# Designing an antibody Fv against an actinomycete GntR family transcriptional regulator

Target sequence: MIDYRIDRGSGVPAYVQIIEQTERALRMGTLRVGDKLPTAREVVAATAINPNTVLRAYRDLEQAGLVELRRGLGTFVTRSLARPGSEDDSPLRQEVTGWVARARTAGLERADVLALVTAVLDAHDNEQDSGIPGDRDRKKEEDA

Starting Fv, with VH and VL each numbered sequentially: VH: EVQLVESGGGLVQPGGSLRLSCAASGFTLSNYQIHWVRQAPGKGLEWVGLIIPRDGDTIYDPKFQDRATISADNSKNTAYLQMNSLRAEDTAVYYCAREKSQRFDYWGQGTLVTVSS VL: DIQMTQSPSSLSASVGDRVTITCRASRDIYDLLNWYQQKPGKAPKVLIYYADKLEEGVPSRFSGSGSGTDYTLTISSLQPEDFATYYCLQTLEVPLTFGQGTKVEIK

The two are predicted to dock like this:
Amino acid sequence: MIDYRIDRGSGVPAYVQIIEQTERALRMGTLRVGDKLPTAREVVAATAINPNTVLRAYRDLEQAGLVELRRGLGTFVTRSLARPGSEDDSPLRQEVTGWVARARTAGLERADVLALVTAVLDAHDNEQDSGIPGDRDRKKEEDA
Amino acid sequence: EVQLVESGGGLVQPGGSLRLSCAASGFTLSNYQIHWVRQAPGKGLEWVGLIIPRDGDTIYDPKFQDRATISADNSKNTAYLQMNSLRAEDTAVYYCAREKSQRFDYWGQGTLVTVSS
Amino acid sequence: DIQMTQSPSSLSASVGDRVTITCRASRDIYDLLNWYQQKPGKAPKVLIYYADKLEEGVPSRFSGSGSGTDYTLTISSLQPEDFATYYCLQTLEVPLTFGQGTKVEIK
Repeated sequence: MIDYRIDRGSGVPAYVQIIEQTERALRMGTLRVGDKLPTAREVVAATAINPNTVLRAYRDLEQAGLVELRRGLGTFVTRSLARPGSEDDSPLRQEVTGWVARARTAGLERADVLALVTAVLDAHDNEQDSGIPGDRDRKKEEDA
Repeated sequence: EVQLVESGGGLVQPGGSLRLSCAASGFTLSNYQIHWVRQAPGKGLEWVGLIIPRDGDTIYDPKFQDRATISADNSKNTAYLQMNSLRAEDTAVYYCAREKSQRFDYWGQGTLVTVSS
Repeated sequence: DIQMTQSPSSLSASVGDRVTITCRASRDIYDLLNWYQQKPGKAPKVLIYYADKLEEGVPSRFSGSGSGTDYTLTISSLQPEDFATYYCLQTLEVPLTFGQGTKVEIK
């Protein structure tokens, strides 16, 4: 079961953080079709976040076709975003795991690791622009 | 149109119990979160807890956790607050409120609970 | 728990005055703050949500501002019907917590 972590200092709305963590887990293959998301109560117990925020995130995920709310049973994953190179046992995942261990031993903290990876990605984007504008930019309805 | 009506308040002795009702009309209860908020005479507002009536999940302020039970009957479009082991400091007007987009957009008129010997 | 501290606890003002009420959270609440108005014997009524968004049907003389831990409700020109008690509420975390209230009285 996915374990949501909310960074209150990030400036990113909590419901967006839940959506992004869910999508990351779908891309990494750690959250698979048929898996159940935690209930709003379970997320509140772990994070103290208002349950309305959790339910908003789940409705947005359902509207995106990634999950389905099944009344009385919970919220279930209906679509995978996994790609062959990003799954748990892929060679790329193994390379990144080894690299992160070396980076930590060299004294890089989480922020240093993220900055380095971003800089390398930016350099590669200059040579081969494969980016499509993010598909997460959309207006949200009010909670009804 | 949209309306919430609390009932079930009254005089009760210390150590007693009371069940309050929150009857909803003009909307379907299970599409919203329902909160209970109380206000002692001459005092401020205090959140008691909430229910998500679609699945019956409840969350309480810890100070009420051991003696309050919030429930809902979706077929009657009604939420309930059961309070046990009542004390004088539980004397208050009890409101139910509907939450929409992180605010309480409709409130009932309140029901007074008085706890005294 | 997040504590909400309102100030002042009461104030006296005249019709037409500009009134400001402040609310301080014990930690950052990221604009997840409501303002409520309550008249004697009545239920509270929401004025502002998400710190600065005006609820439908609420007069434009009410406005909210602030960020982080410090938030303000402003009434630009006080009207007779605005004499009431005002509460802030944080909605970031459970338990939801109200400020202690600010009573606005006629001078």

The structures and binding effects described here all came from computational prediction, and none was measured.

## Threonine in place of VH Gln102

In the starting design, which was the first baseline, this CDR-H3 glutamine hydrogen-bonded to the target's Asn50 and Thr53. With threonine, predicted binding was weaker. The model could not place the mutant reliably, perhaps because a short, branched side chain suited that polar patch poorly.

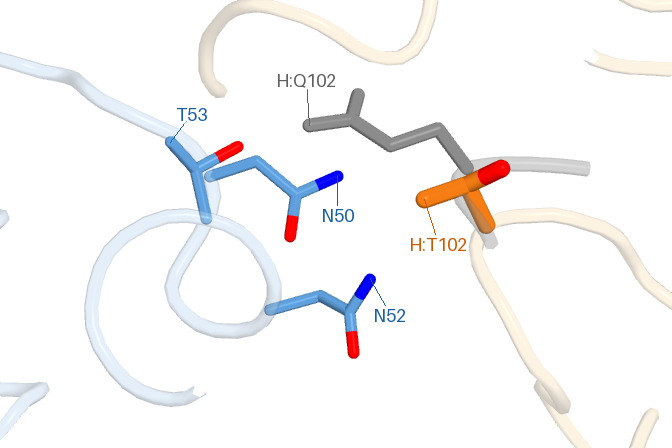
Threonine in place of VH Gln102 near Asn50, Asn52 and Thr53, with the old side chain gray, the new one orange and target residues blue. The close-ups each come from a single predicted structure, whose polar contacts are dashed; the discussion ignores those that don't recur across predictions.

## Phenylalanine in place of VH Ile59

Ile59, in CDR-H2, rested against the target's Val44 and Pro51. Phenylalanine was predicted to impair binding, and no dependable complex emerged. The ring kept the hydrophobic character but may have been too bulky.

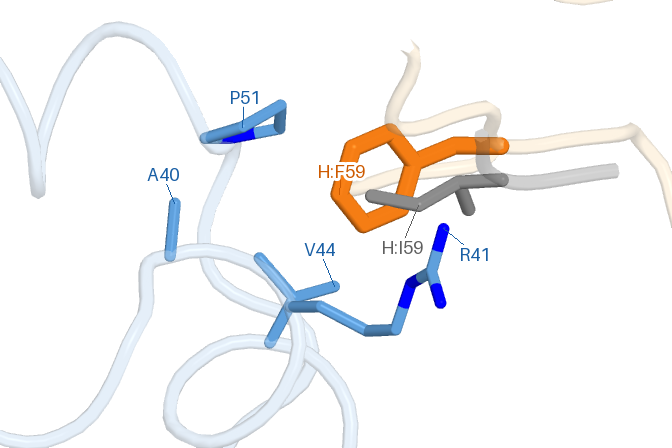
Phenylalanine in place of VH Ile59, beside target Ala40, Arg41, Val44 and Pro51.

## Asparagine in place of VH Ser30

This CDR-H1 serine only grazed the target's Arg71. Predicted binding was essentially unchanged with asparagine, so serine stayed. The new side chain grazed Arg71 too, suggesting a peripheral position, and a contact gained between VL Tyr50 and target Glu141 brought no evident benefit.

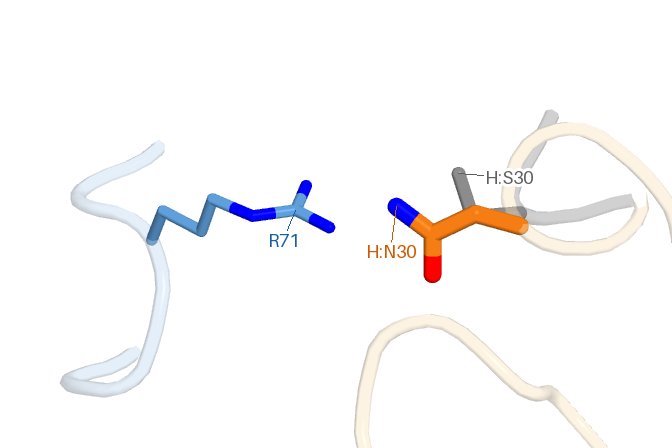
Asparagine in place of VH Ser30, near target Arg71.

## Glutamine in place of VL Tyr30

The CDR-L1 tyrosine lay against the target's Arg8 and Gly9 and hydrogen-bonded to their backbone. With glutamine, predicted binding was much stronger, and this mutant became the baseline.

Gln30 bonded to a different stretch of target backbone, at Val12 and Ala14, while VL Leu92 gained packing against target Ile49. A flexible amide can both donate and accept hydrogen bonds, which probably suited the exposed backbone where this loop ran into a helix.

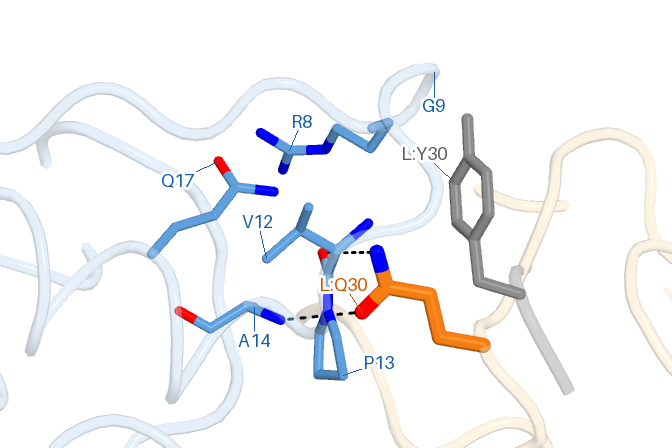
Glutamine in place of VL Tyr30, with target Arg8, Gly9, Val12, Pro13, Ala14 and Gln17.

## Histidine in place of VL Leu32

Leu32, also in CDR-L1, had no consistent contact with the target. Histidine made the Fv less likely to bind, by the model. It found no steady partner either, but VL Gln30 lost its backbone bonds and VH Gln102 lost its bond to target Asn50. The leucine may have helped position the surrounding loops.

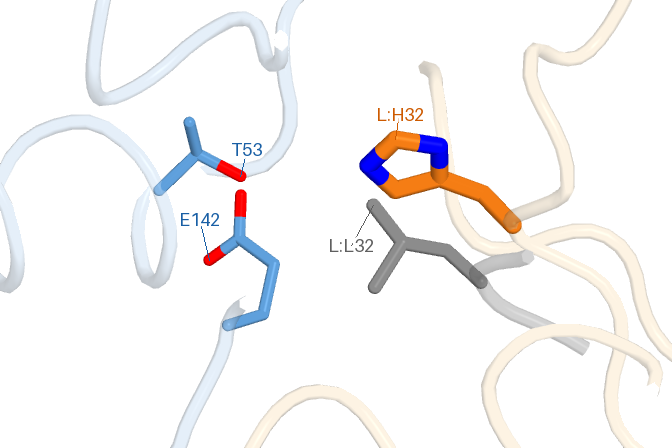
Histidine in place of VL Leu32, with target Thr53 and Glu142.

## Asparagine in place of VH Gln102, tyrosine in place of VL Gln30, isoleucine in place of VL Val94

Gln102 bonded to the target's Asn50 and Thr53 and leaned on Asn52, while Gln30 held the backbone of Val12 and Ala14. Val94, in CDR-L3, touched target Ala48 and shared a backbone hydrogen bond with it.

Predicted binding was far weaker, with no trustworthy placement. Restoring tyrosine reversed the earlier favorable change and might have explained the loss by itself, so the other two changes could not be judged.

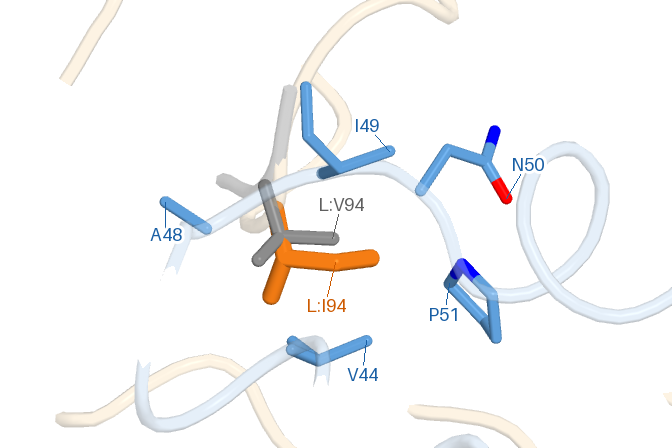
Isoleucine in place of VL Val94, with target Val44 and Ala48 through Pro51.

## Lysine in place of VH Arg54, leucine in place of VH Asp57, aspartate in place of VL Leu92

In CDR-H2, Arg54 sat near the target's similarly charged Arg71, and Asp57 lay against Arg41. Leu92, in CDR-L3, packed against target Ile49 and bonded to Asn50 backbone to backbone.

The combination was predicted to impair binding severely, and its orientation was uncertain. Removing an acid beside an arginine and adding one beside an isoleucine were both plausible costs, though neither was tested alone.

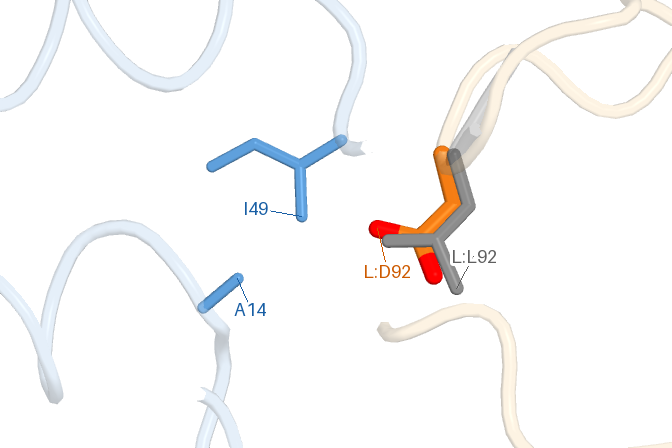
Aspartate in place of VL Leu92, near target Ala14 and Ile49.

## Threonine in place of VH Asp57, glycine in place of VL Leu32 and VL Leu92

Asp57 contacted the target's Arg41, Leu32 had no steady partner, and Leu92 engaged Ile49 and the Asn50 backbone. By the model, this mutant was much less likely to bind.

Thr57 still touched Arg41, and Gly92 kept the backbone bond but lost the Ile49 packing. Elsewhere, VH Gln33 lost contact with target Asn52, VH Ile59 with Pro51, and VH Gln102 its bond to Asn50. The glycines may have loosened the loops, although the threonine could also have contributed.

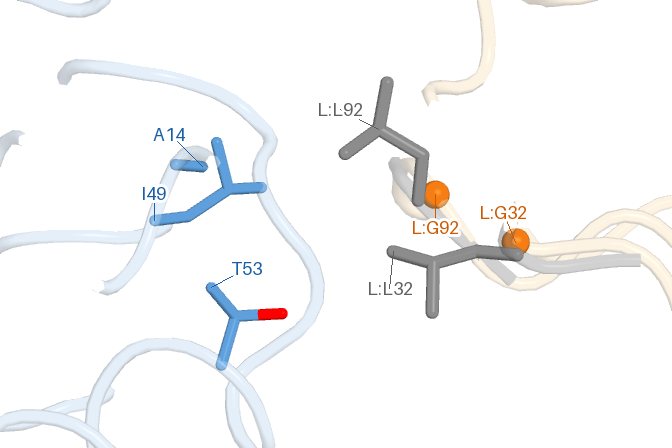
Glycine in place of VL Leu92 and VL Leu32, with target Ala14, Ile49 and Thr53.

## Tyrosine in place of VH Leu50, tryptophan in place of VH Asp57, leucine in place of VL Gln30

Leu50 and Asp57, both in CDR-H2, touched the target's Pro51 and Arg41 respectively, and Gln30 bonded to the Val12 and Ala14 backbone. Predicted binding became far weaker, and the model settled on no clear arrangement. Leucine's side chain could not form those hydrogen bonds, and the aromatic rings may have crowded the interface, but these effects could not be separated.

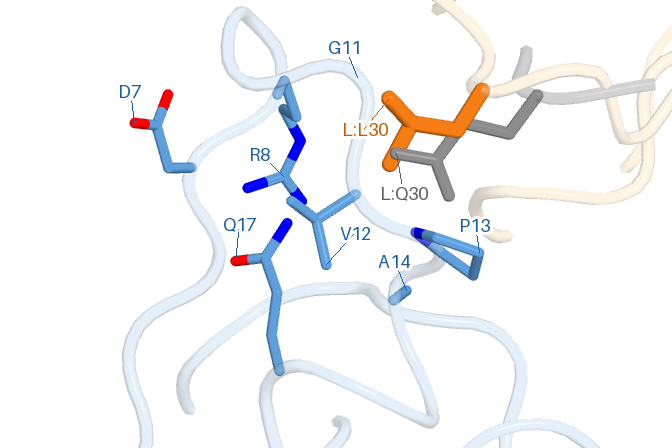
Leucine in place of VL Gln30, near target Arg8, Val12, Ala14 and Gln17.

## Arginine in place of VL Gln30

Here the glutamine that bonded to the target's Val12 and Ala14 was changed alone. Arginine was predicted to impair binding greatly, leaving the complex poorly defined. It is longer, cannot accept hydrogen bonds through its side chain, and would have brought positive charge near target Arg8. Polarity alone was apparently not enough.

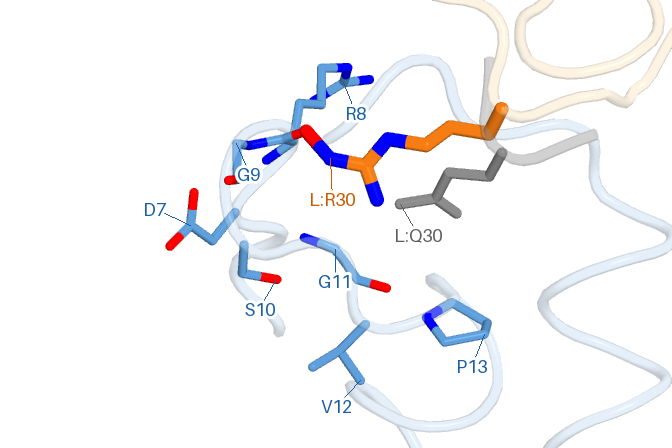
Arginine in place of VL Gln30, along the target stretch from Asp7 to Pro13.

## Tryptophan in place of VH Arg54, glutamate in place of VL Arg27, arginine in place of VL Leu96

Arg54 lay near the target's Arg71, Arg27 in CDR-L1 had no lasting contact, and Leu96 in CDR-L3 just brushed target Asn50. The mutant was far less likely to bind, according to the model, and had no reliable position on the target. The sparse original contacts did not explain this, though a large charged residue at VL 96, near the junction of the two chains, may have been disruptive.

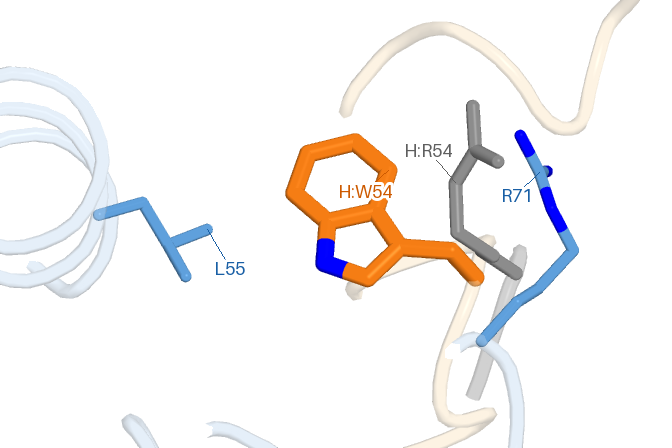
Tryptophan in place of VH Arg54, overlaid on the earlier design's pose, with target Leu55 and Arg71.

## Isoleucine in place of VL Glu93

This CDR-L3 glutamate formed a salt bridge with the target's Arg8 and packed against both Arg8 and Ala48. Isoleucine left predicted binding much weaker, without a convincing complex. The likeliest reason was the lost charge pair, which a hydrocarbon side chain could not replace.

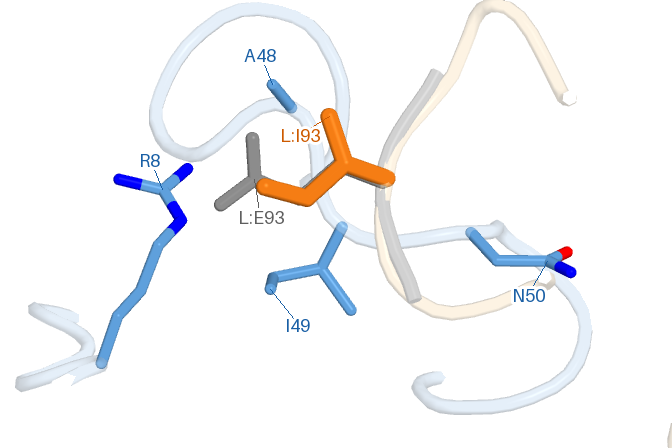
Isoleucine in place of VL Glu93, with target Arg8, Ala48, Ile49 and Asn50.

## Tyrosine in place of VH Ile52

Ile52, in CDR-H2, sat against the target's Pro51. Tyrosine was predicted to impair binding sharply, and the model could not orient the Fv with confidence. As at VH 59, an aromatic ring probably fitted poorly where a compact side chain had met the helix.

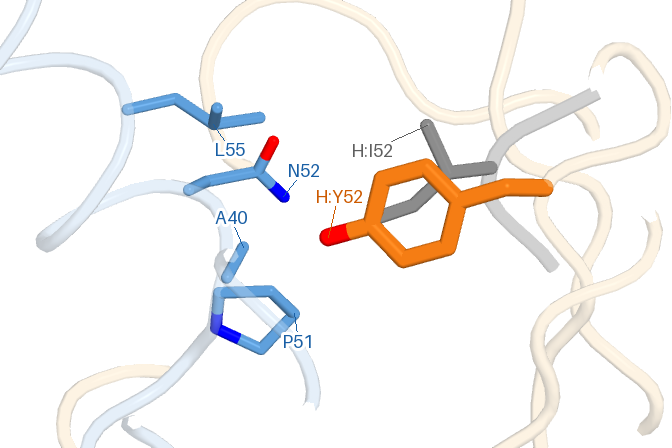
Tyrosine in place of VH Ile52, with target Ala40, Pro51, Asn52 and Leu55.

## Serine in place of VH Gln33, asparagine in place of VH Gln102, isoleucine in place of VL Val94

Gln33, in CDR-H1, packed against the target's Asn52. Gln102 also touched Asn52 and bonded to Asn50 and Thr53, while Val94 engaged Ala48. Predicted binding was stronger, and all three changes joined the baseline.

Ser33 hydrogen-bonded to Asn52. Ile94 kept the backbone bond to Ala48 and now packed against Val44, Asn50 and Pro51. Asn102 only skimmed Asn50, so the glutamine's bonds were apparently dispensable in this setting. VH Ile52 and Ile59 also reached target Arg41, and VH Pro53 met Leu55.

The Fv may have seated more snugly, but no single change could be credited. Asn102 and Ile94 had also appeared in the mutant that restored VL Tyr30, a reminder that a poor combination can contain usable changes.

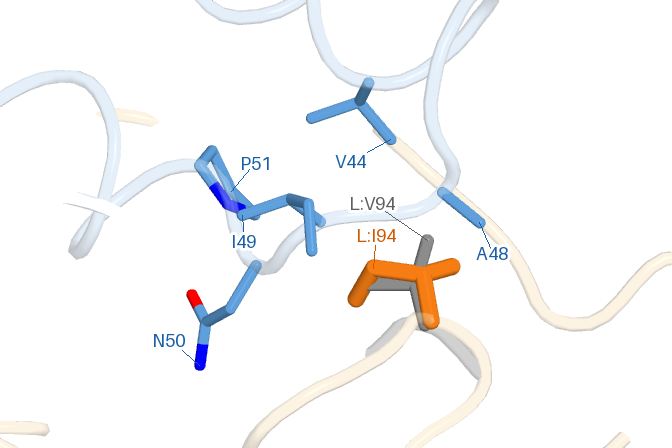
Isoleucine in place of VL Val94, beside target Val44, Ala48, Ile49, Asn50 and Pro51.

## The final design and what the predictions favored

That last mutant was the best overall, carrying VH Ser33 and Asn102 with VL Gln30 and Ile94. Its predicted binding was much stronger than the starting design's, though the modelled interface was only moderately confident.

Final Fv: VH: EVQLVESGGGLVQPGGSLRLSCAASGFTLSNYSIHWVRQAPGKGLEWVGLIIPRDGDTIYDPKFQDRATISADNSKNTAYLQMNSLRAEDTAVYYCAREKSNRFDYWGQGTLVTVSS VL: DIQMTQSPSSLSASVGDRVTITCRASRDIQDLLNWYQQKPGKAPKVLIYYADKLEEGVPSRFSGSGSGTDYTLTISSLQPEDFATYYCLQTLEIPLTFGQGTKVEIK

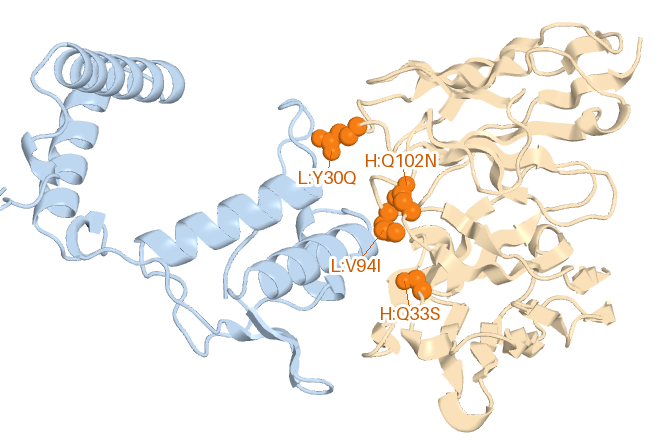
The final complex, with the target pale blue, the Fv pale orange and the side chains that differ from the start as orange spheres.

The predictions favored an interface centered on the target's Ala48 through Asn52. VL 91, 92 and 94 bonded to that stretch through their backbone, while VH Ser33 and Glu99 gave Asn52 polar partners. Aliphatic side chains at VH 50, 52 and 59 and VL 92 and 94 covered target Val44, Ile49 and Pro51.

Around that center, they favored glutamine at VL 30 for the Val12 and Ala14 backbone and an acid at VL 93 for Arg8. VH Asp57 formed a salt bridge with Arg41 in the final model, though it was never changed alone.

The changes to avoid, by the model, were aromatic rings at VH 52 or 59, tyrosine or arginine at VL 30, isoleucine at VL 93, threonine at VH 102, and histidine at VL 32, where leucine seemed to matter without any steady target contact.